# Mutating a minibinder against desulfoferrodoxin

The binder covered a patch of bacterial desulfoferrodoxin made up of the N-terminus, strands bearing aromatic and acidic side chains, and several neighbouring loops. The 84-residue minibinder met this surface mainly with four strands and a helix.

Target sequence: MEVLTGNVNEEKHVPFVEEMENGYRVTVGKPALHPMKEKHLIEFIELYVDGVLVGKKEFSADEEPVAVFEVAKGKQVFAREFCNLHGLWQGELE

Starting design: GKITEKEREKLYKELEKEMFKVAKEKGYKIVAVQAMYFKNIFYLFVFYKDKKGEWILYNYRVTKENGKLKIEVYILSEDQIFNQ

Here is the predicted structure of the unmutated complex.
């Protein structure tokens, strides 16, 4: 399965990964959160640390597309999100 | 209803044919193809670039209602992909 990554015009769907005290927070949509409607929502966010899927949060309509993962930190961190309208997107922790 | 793995394989092959047909008829380049099955919906996302190099997305959604497959398609422009 191919995933999409982004540059200038892709911040809305590229999941934004932030390091937190005890793990990571992943947000979809900057500066404004991605829509969360029945036919246009983020269905899930997955977090990968050092190539291992360490967490997954599934969403319903009207939830905010934000996930906090309290997990052990690693060297290589990325998130994937599935938008039911716009597909599968990936963003790296910088 | 659930769409079986065998049905999804057949759907992918049929939608792949449609994908190539659209590319030929419209003069689009195929950039990426994603298939996803989640919550009983089979999705095919076909990302194209048109002759101007702008992105176009065909989002096929297939559900099973009363034993019958129903196919919907959403066609999105570059602005609708990246800014909505």
């Amino acid at each position: 399965m191919e995933v999409l990554t982004g540059n200038v015009n892709e911040e809305k769907h590229v999941p934004f990964v932030e390091e937190m005290e005890n793990g990571y927070r992943v947000t979809v949509g900057k500066p404004a959160l991605h829509p969360m409607k029945e036919k246009h929502l983020i269905e899930f966010i997955e977090l990968y640390v050092d190539g291992v899927l360490v967490g997954k949060k599934e969403f319903s309509a009207d939830e905010e597309p934000v996930a906090v993962f309290e997990v052990a930190k690693g060297k290589q961190v990325f998130a994937r999100e599935f938008c039911n309208l716009h597909g599968l997107w990936q963003g790296e922790l910088e | 209803g659930k769409i079986t793995e065998k049905e999804r394989e057949k759907l992918y092959k049929e939608l792949e044919k449609e994908m190539f047909k659209v590319a030929k008829e419209k003069g689009y380049k195929i950039v990426a193809v994603q298939a996803m099955y989640f919550k009983n919906i089979f999705y095919l996302f076909v990302f194209y670039k048109d002759k101007k190099g702008e992105w176009i997305l065909y989002n096929y959604r297939v559900t099973k209602e009363n034993g019958k497959l129903k196919i919907e398609v959403y066609i999105l422009s570059e602005d609708q992909i990246f800014n909505q």

All structures and changes in binding were predicted computationally, and none was confirmed by measurement. Each design mutated the running best, initially the starting design. Residues belong to the binder unless labelled as the target's.

## 1. Q34H and L57Q

Q34, on strand 1, hydrogen-bonded to the backbone of target E2 and L88, while L57, on strand 3, rested against target H86. My read on the pair: a large predicted loss in affinity.

H34 kept only the bond to target L88. Q57 added one to the backbone of target L85, but N59 and R61 lost bonds, which may have outweighed it.

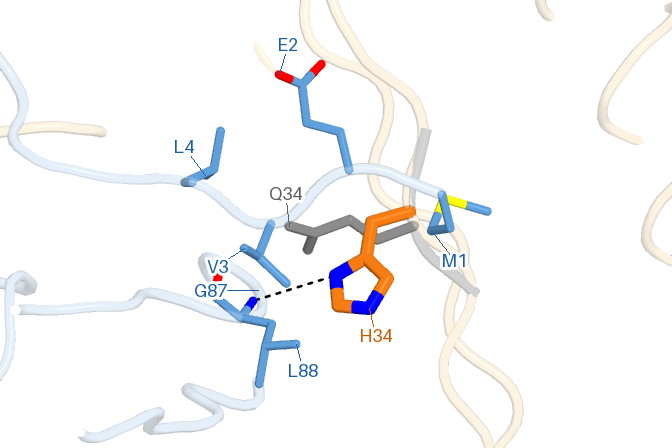
Q34H near target E2 and L88, with the old side chain gray, the new one orange and target residues blue. In every panel, a dashed line is a polar contact in that particular model; the text goes by what most predictions agree on, which may be fewer bonds.

## 2. Q34S and A35V

Q34 bridged target E2 and L88, and A35 grazed target M1. Note on these mutations: they weakened predicted affinity.

S34 bonded only to target E2, V35 added little, and V33 lost its backbone bond to target E2. Serine was probably too short to span both target segments.

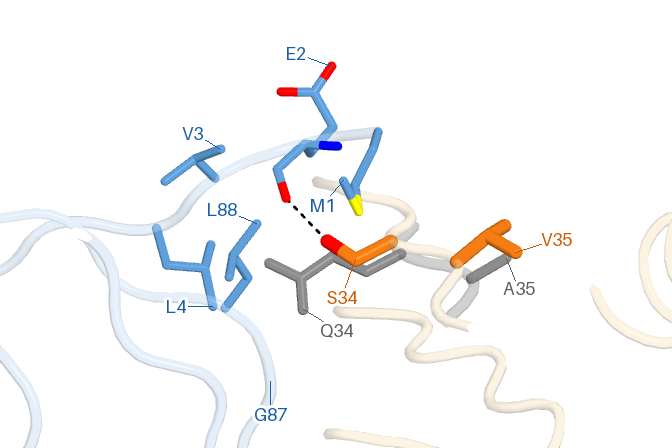
Q34S and A35V beside target M1, E2 and L88.

## 3. K39F and Y43F

Loop residue K39 formed a salt bridge with target E43, and Y43, on strand 2, lay against target F82 and N84. Basically, the pair pushed modelled binding sharply downward.

F43 preserved the tyrosine's contacts, whereas F39 found no lasting partner. The missing salt bridge seemed the likelier cause, though neither mutation was tried alone.

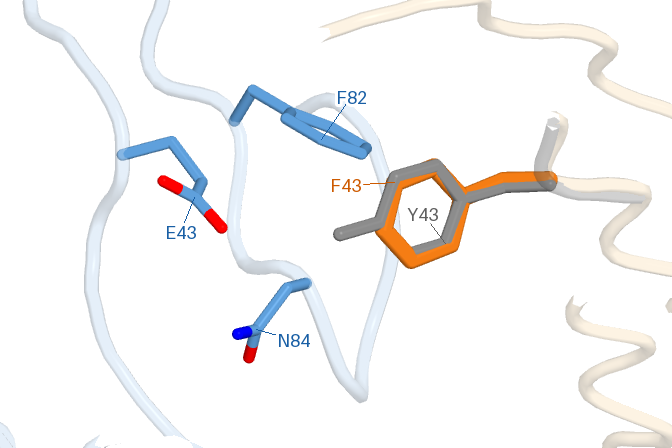
Y43F with target E43, F82 and N84.

## 4. A32P and F45Q

A32, on strand 1, touched target E2. F45, on strand 2, covered target F82 and the target stretch from N84 to G87. I read the prediction as a large loss in affinity.

Q45 bonded to the backbone of target C83 and G87, apparently a poor exchange for broad aromatic packing. P32 still touched target E2, but V33 lost its backbone bond, so proline may also have disturbed the strand.

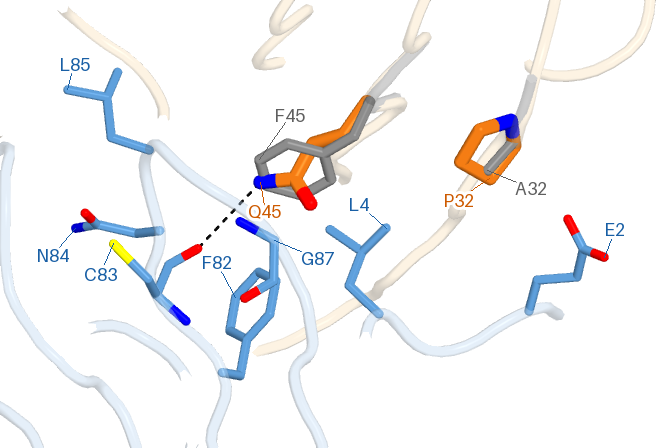
F45Q and A32P with target E2, F82, C83 and G87.

## 5. A35W and M36L

On strand 1, A35 scarcely reached target M1, while M36 contacted target M1, F44 and F82. Note on this pair: it improved predicted affinity, and the design became the running best.

W35 settled against target M1, and L36 retained target F44 and F82. V33 now paired backbone to backbone with target E2. Sharing the hydrophobic surface between two side chains may have seated the strand better.

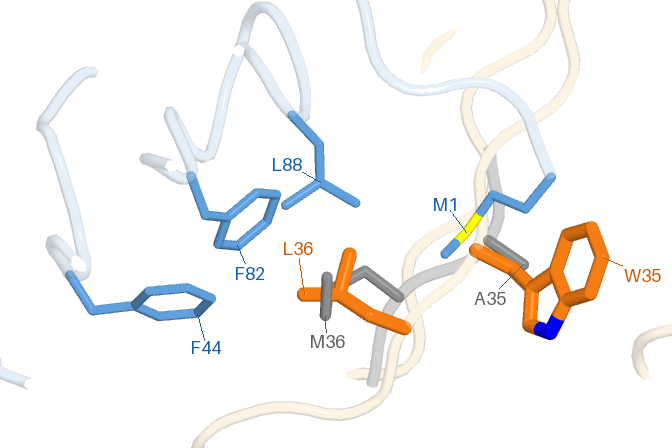
M36L and A35W against target M1, F44 and F82.

## 6. N59S and Q84E

N59, on strand 3, bonded to the backbone of target N84 and L85, and the backbone of terminal Q84 bonded to target K12. Basically, computed binding moved upward, and both mutations joined the running best.

S59 both bonded to and nestled against target L85, which Y74 also contacted again. E72 gained a salt bridge with target K39. E84 only skimmed the target, including its K12 and several histidines. A closer fit or the added negative charge could have helped.

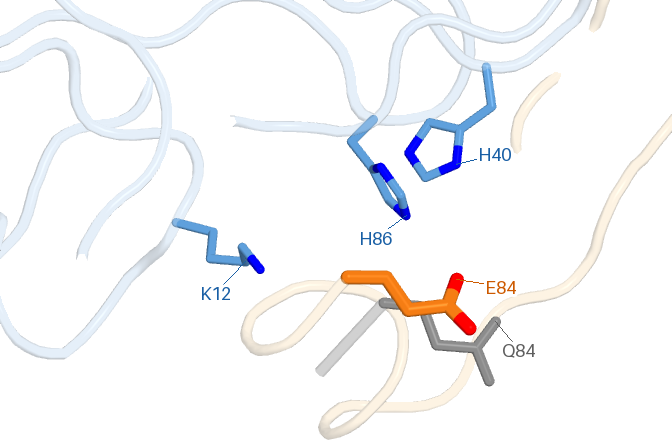
Q84E near target K12, H40 and H86.

## 7. K39G and L57I

K39 paired with target E43, and L57 leaned on target H86. My read on this design: a steep fall in expected affinity.

I57 kept its contact, but G39 made no stable one. Both replacements of K39 had removed the salt bridge and fared badly, suggesting that the charge mattered, although glycine could also have loosened the loop.

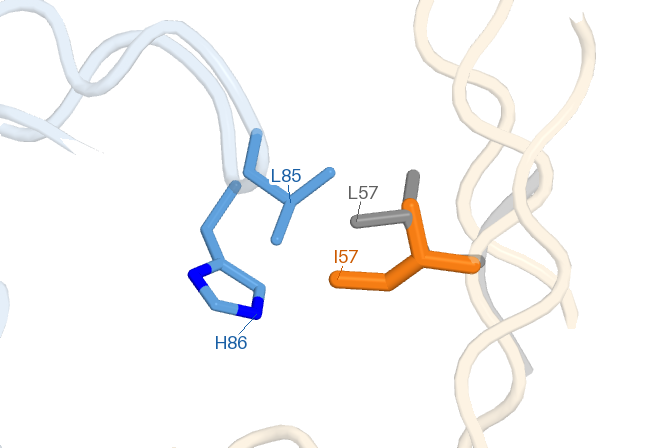
L57I beside target L85 and H86.

## 8. Q34P and L57Q

Q34 touched target M1 and bonded to target E2 and L88, while L57 met target H86. Note on the combination: it greatly weakened modelled affinity.

P34 merely rested on target E2, and Q57 again bonded to target L85. Proline cannot donate hydrogen bonds, a plausible cause, but L57Q was shared with design 1 and may have contributed both times.

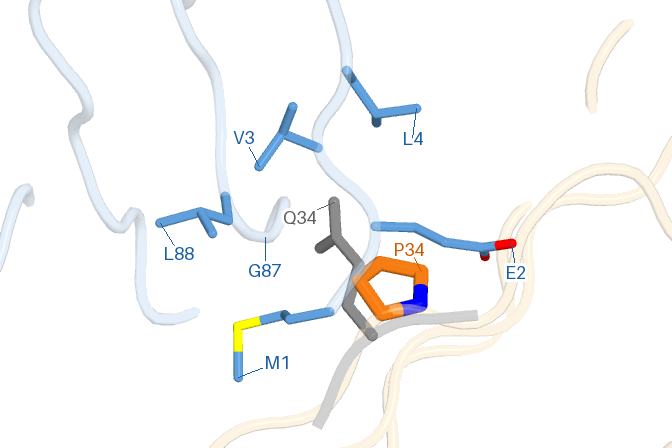
Q34P near target M1, E2 and L88.

## 9. F38M and Y74D

F38, on strand 1, lay across target E43, F44 and E58, and Y74, on strand 4, contacted target L85. Basically, these mutations pushed predicted binding downward.

M38 traded target E58 for target F82. D74 still reached target L85, but E72 lost its salt bridge. Removing two rings and placing a charge beside a leucine probably made the packing less favorable.

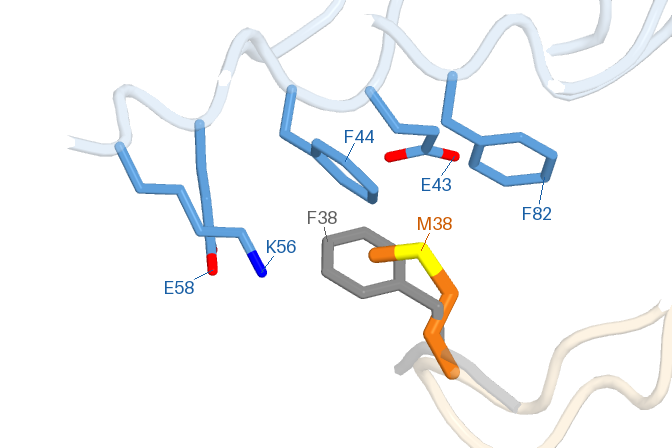
F38M with target E43, F44, E58 and F82.

## 10. E72D and N83Q

E72, on strand 4, paired with target K39, while N83, on helix 2, brushed target E10 and K12. My read on the prediction: probably no real difference in affinity, so the running best stayed.

The shorter D72 lost the salt bridge, and Q83 remained peripheral. R61 regained bonds to the backbone of target K39 and N84, so the bridge was perhaps either minor or compensated for.

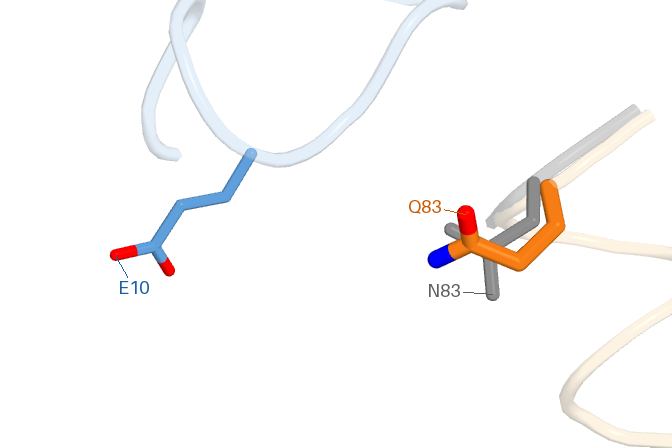
N83Q near target E10.

## 11. L57Y and Q80T

Both residues engaged target H86, L57 through its side chain and Q80, on helix 2, through a backbone hydrogen bond. Note on these changes: they cut predicted affinity severely.

Both contacts disappeared, Y57 only grazed target V8, and the binder shifted on the target. Tyrosine may have been too bulky, or the branched threonine may have strained the helix.

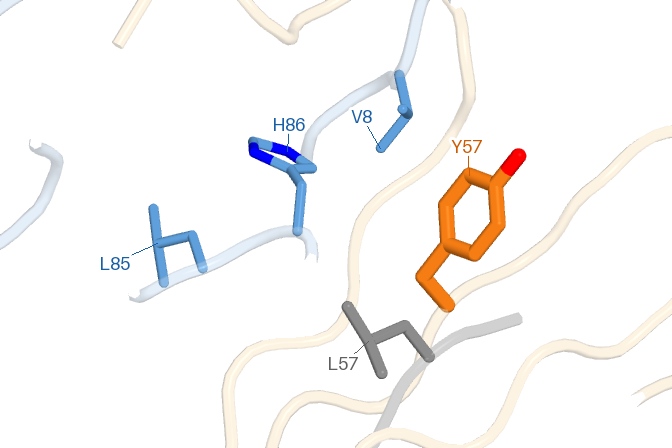
L57Y with target V8, L85 and H86.

## 12. F45T and E72K

F45 spread over the target segment around L85, and E72 faced target K39 in a salt bridge. Basically, the pair drove computed binding far downward.

T45 hardly reached target G87, and K72 had no consistent contact. Since losing that bridge was tolerated in design 10, the missing ring seemed the main cost, though charge repulsion could have added to it.

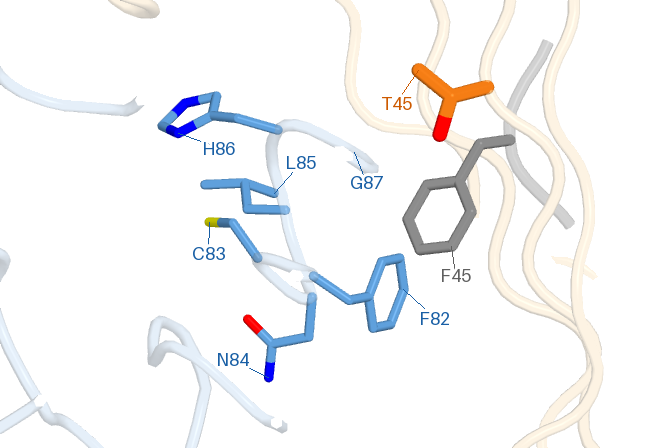
F45T beside target F82 through G87.

## 13. S59V and Q80E

S59 bonded to the backbone of target L85, and the backbone of Q80 bonded to target H86. My read on these mutations: a loss in predicted affinity.

E80 kept its bond, while V59, lacking a hydroxyl, made only glancing contact. I81 also let go of target H13 and W89. Position 59 probably needed a hydrogen-bond donor, which both asparagine and serine supplied.

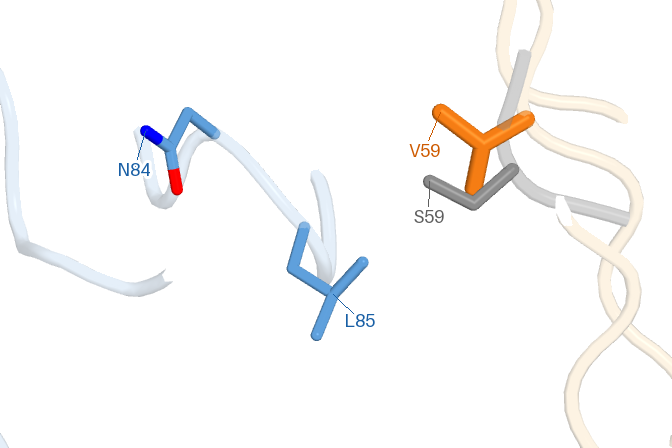
S59V next to target N84 and L85.

## 14. W35Y and F38S

W35 lay against target M1, and F38 covered target E43, F44 and E58. Note on this design: it lowered expected affinity.

Y35 and S38 kept only faint contacts with target M1 and E43 respectively, and L36 lost target F44. The smaller side chains likely buried less hydrophobic surface.

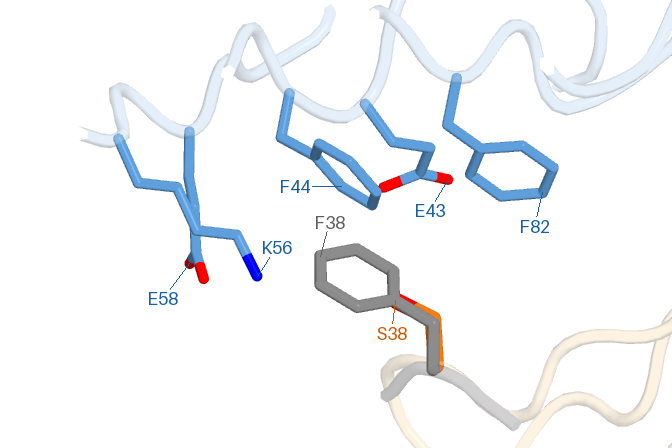
F38S with target E43, F44 and E58.

## 15. F38K and Y74I

F38 sat on target F44 and two nearby glutamates, and Y74 touched target L85. Basically, modelled binding went steeply downward.

K38 contacted target E43, F44 and F82 and formed a salt bridge with target E58, while I74 retained target L85. The contacts did not explain so large a drop.

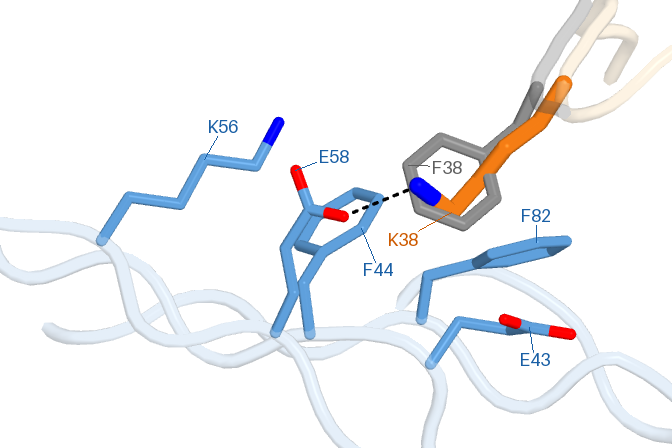
F38K among target E43, F44, K56, E58 and F82.

## 16. Q34Y and E84Q

Q34 linked the backbone of target E2 and L88, and E84 lay loosely near target K12 and several histidines. My read on the pair: a predicted loss in affinity.

Y34 touched target M1, E2 and L88 but bonded only to the last, and Q84 stayed as loose as E84. Every replacement of Q34 had broken the double link, making that a likely cause, though the lost charge at position 84 could also have counted.

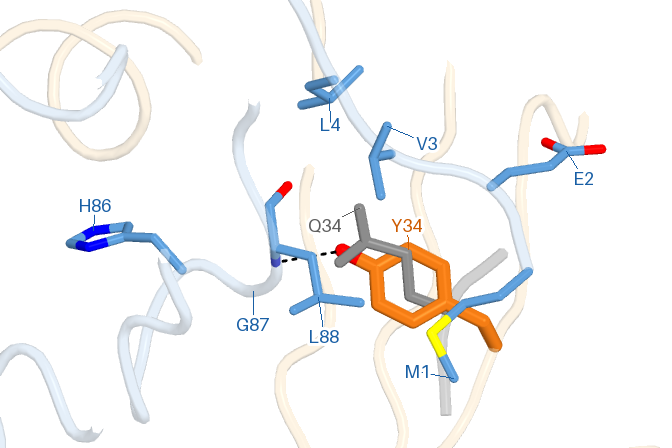
Q34Y beside target M1, E2 and L88.

## The overall best and what the target favors

Design 6 was the overall best. It carried A35W, M36L, N59S and Q84E, had a confidently modelled interface, and was predicted to bind far better than the starting design.

Final design: GKITEKEREKLYKELEKEMFKVAKEKGYKIVAVQWLYFKNIFYLFVFYKDKKGEWILYSYRVTKENGKLKIEVYILSEDQIFNE

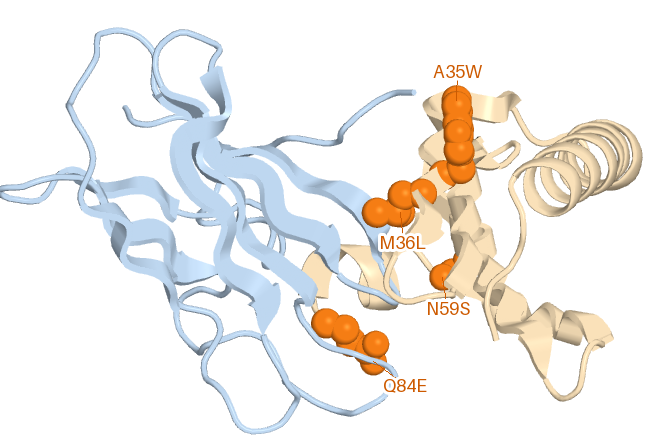
The final complex, with the target pale blue, the binder pale orange and the side chains that differ from the start as orange spheres.

Because mutations came in pairs, the preferences of single positions remain inferences. The predictions favor a hydrophobic centre, with phenylalanine at 45 over the target segment around L85 and at 38 against target F44. They also favor tryptophan at 35 on target M1, together with leucine at 36 on target F44 and F82, and they support keeping leucine at 57 beside target H86.

Around that centre, they favor glutamine at 34 to link the backbone of target E2 and L88, lysine at 39 to pair with target E43, and a small donor such as serine at 59 for the backbone of target L85. Glutamate at 84 may help, while the salt bridge from position 72 appears dispensable.

The predictions argue against proline in strand 1, a bulky ring at 57, and small, polar or charged replacements for F38 and F45, even when these offer a new hydrogen bond or salt bridge.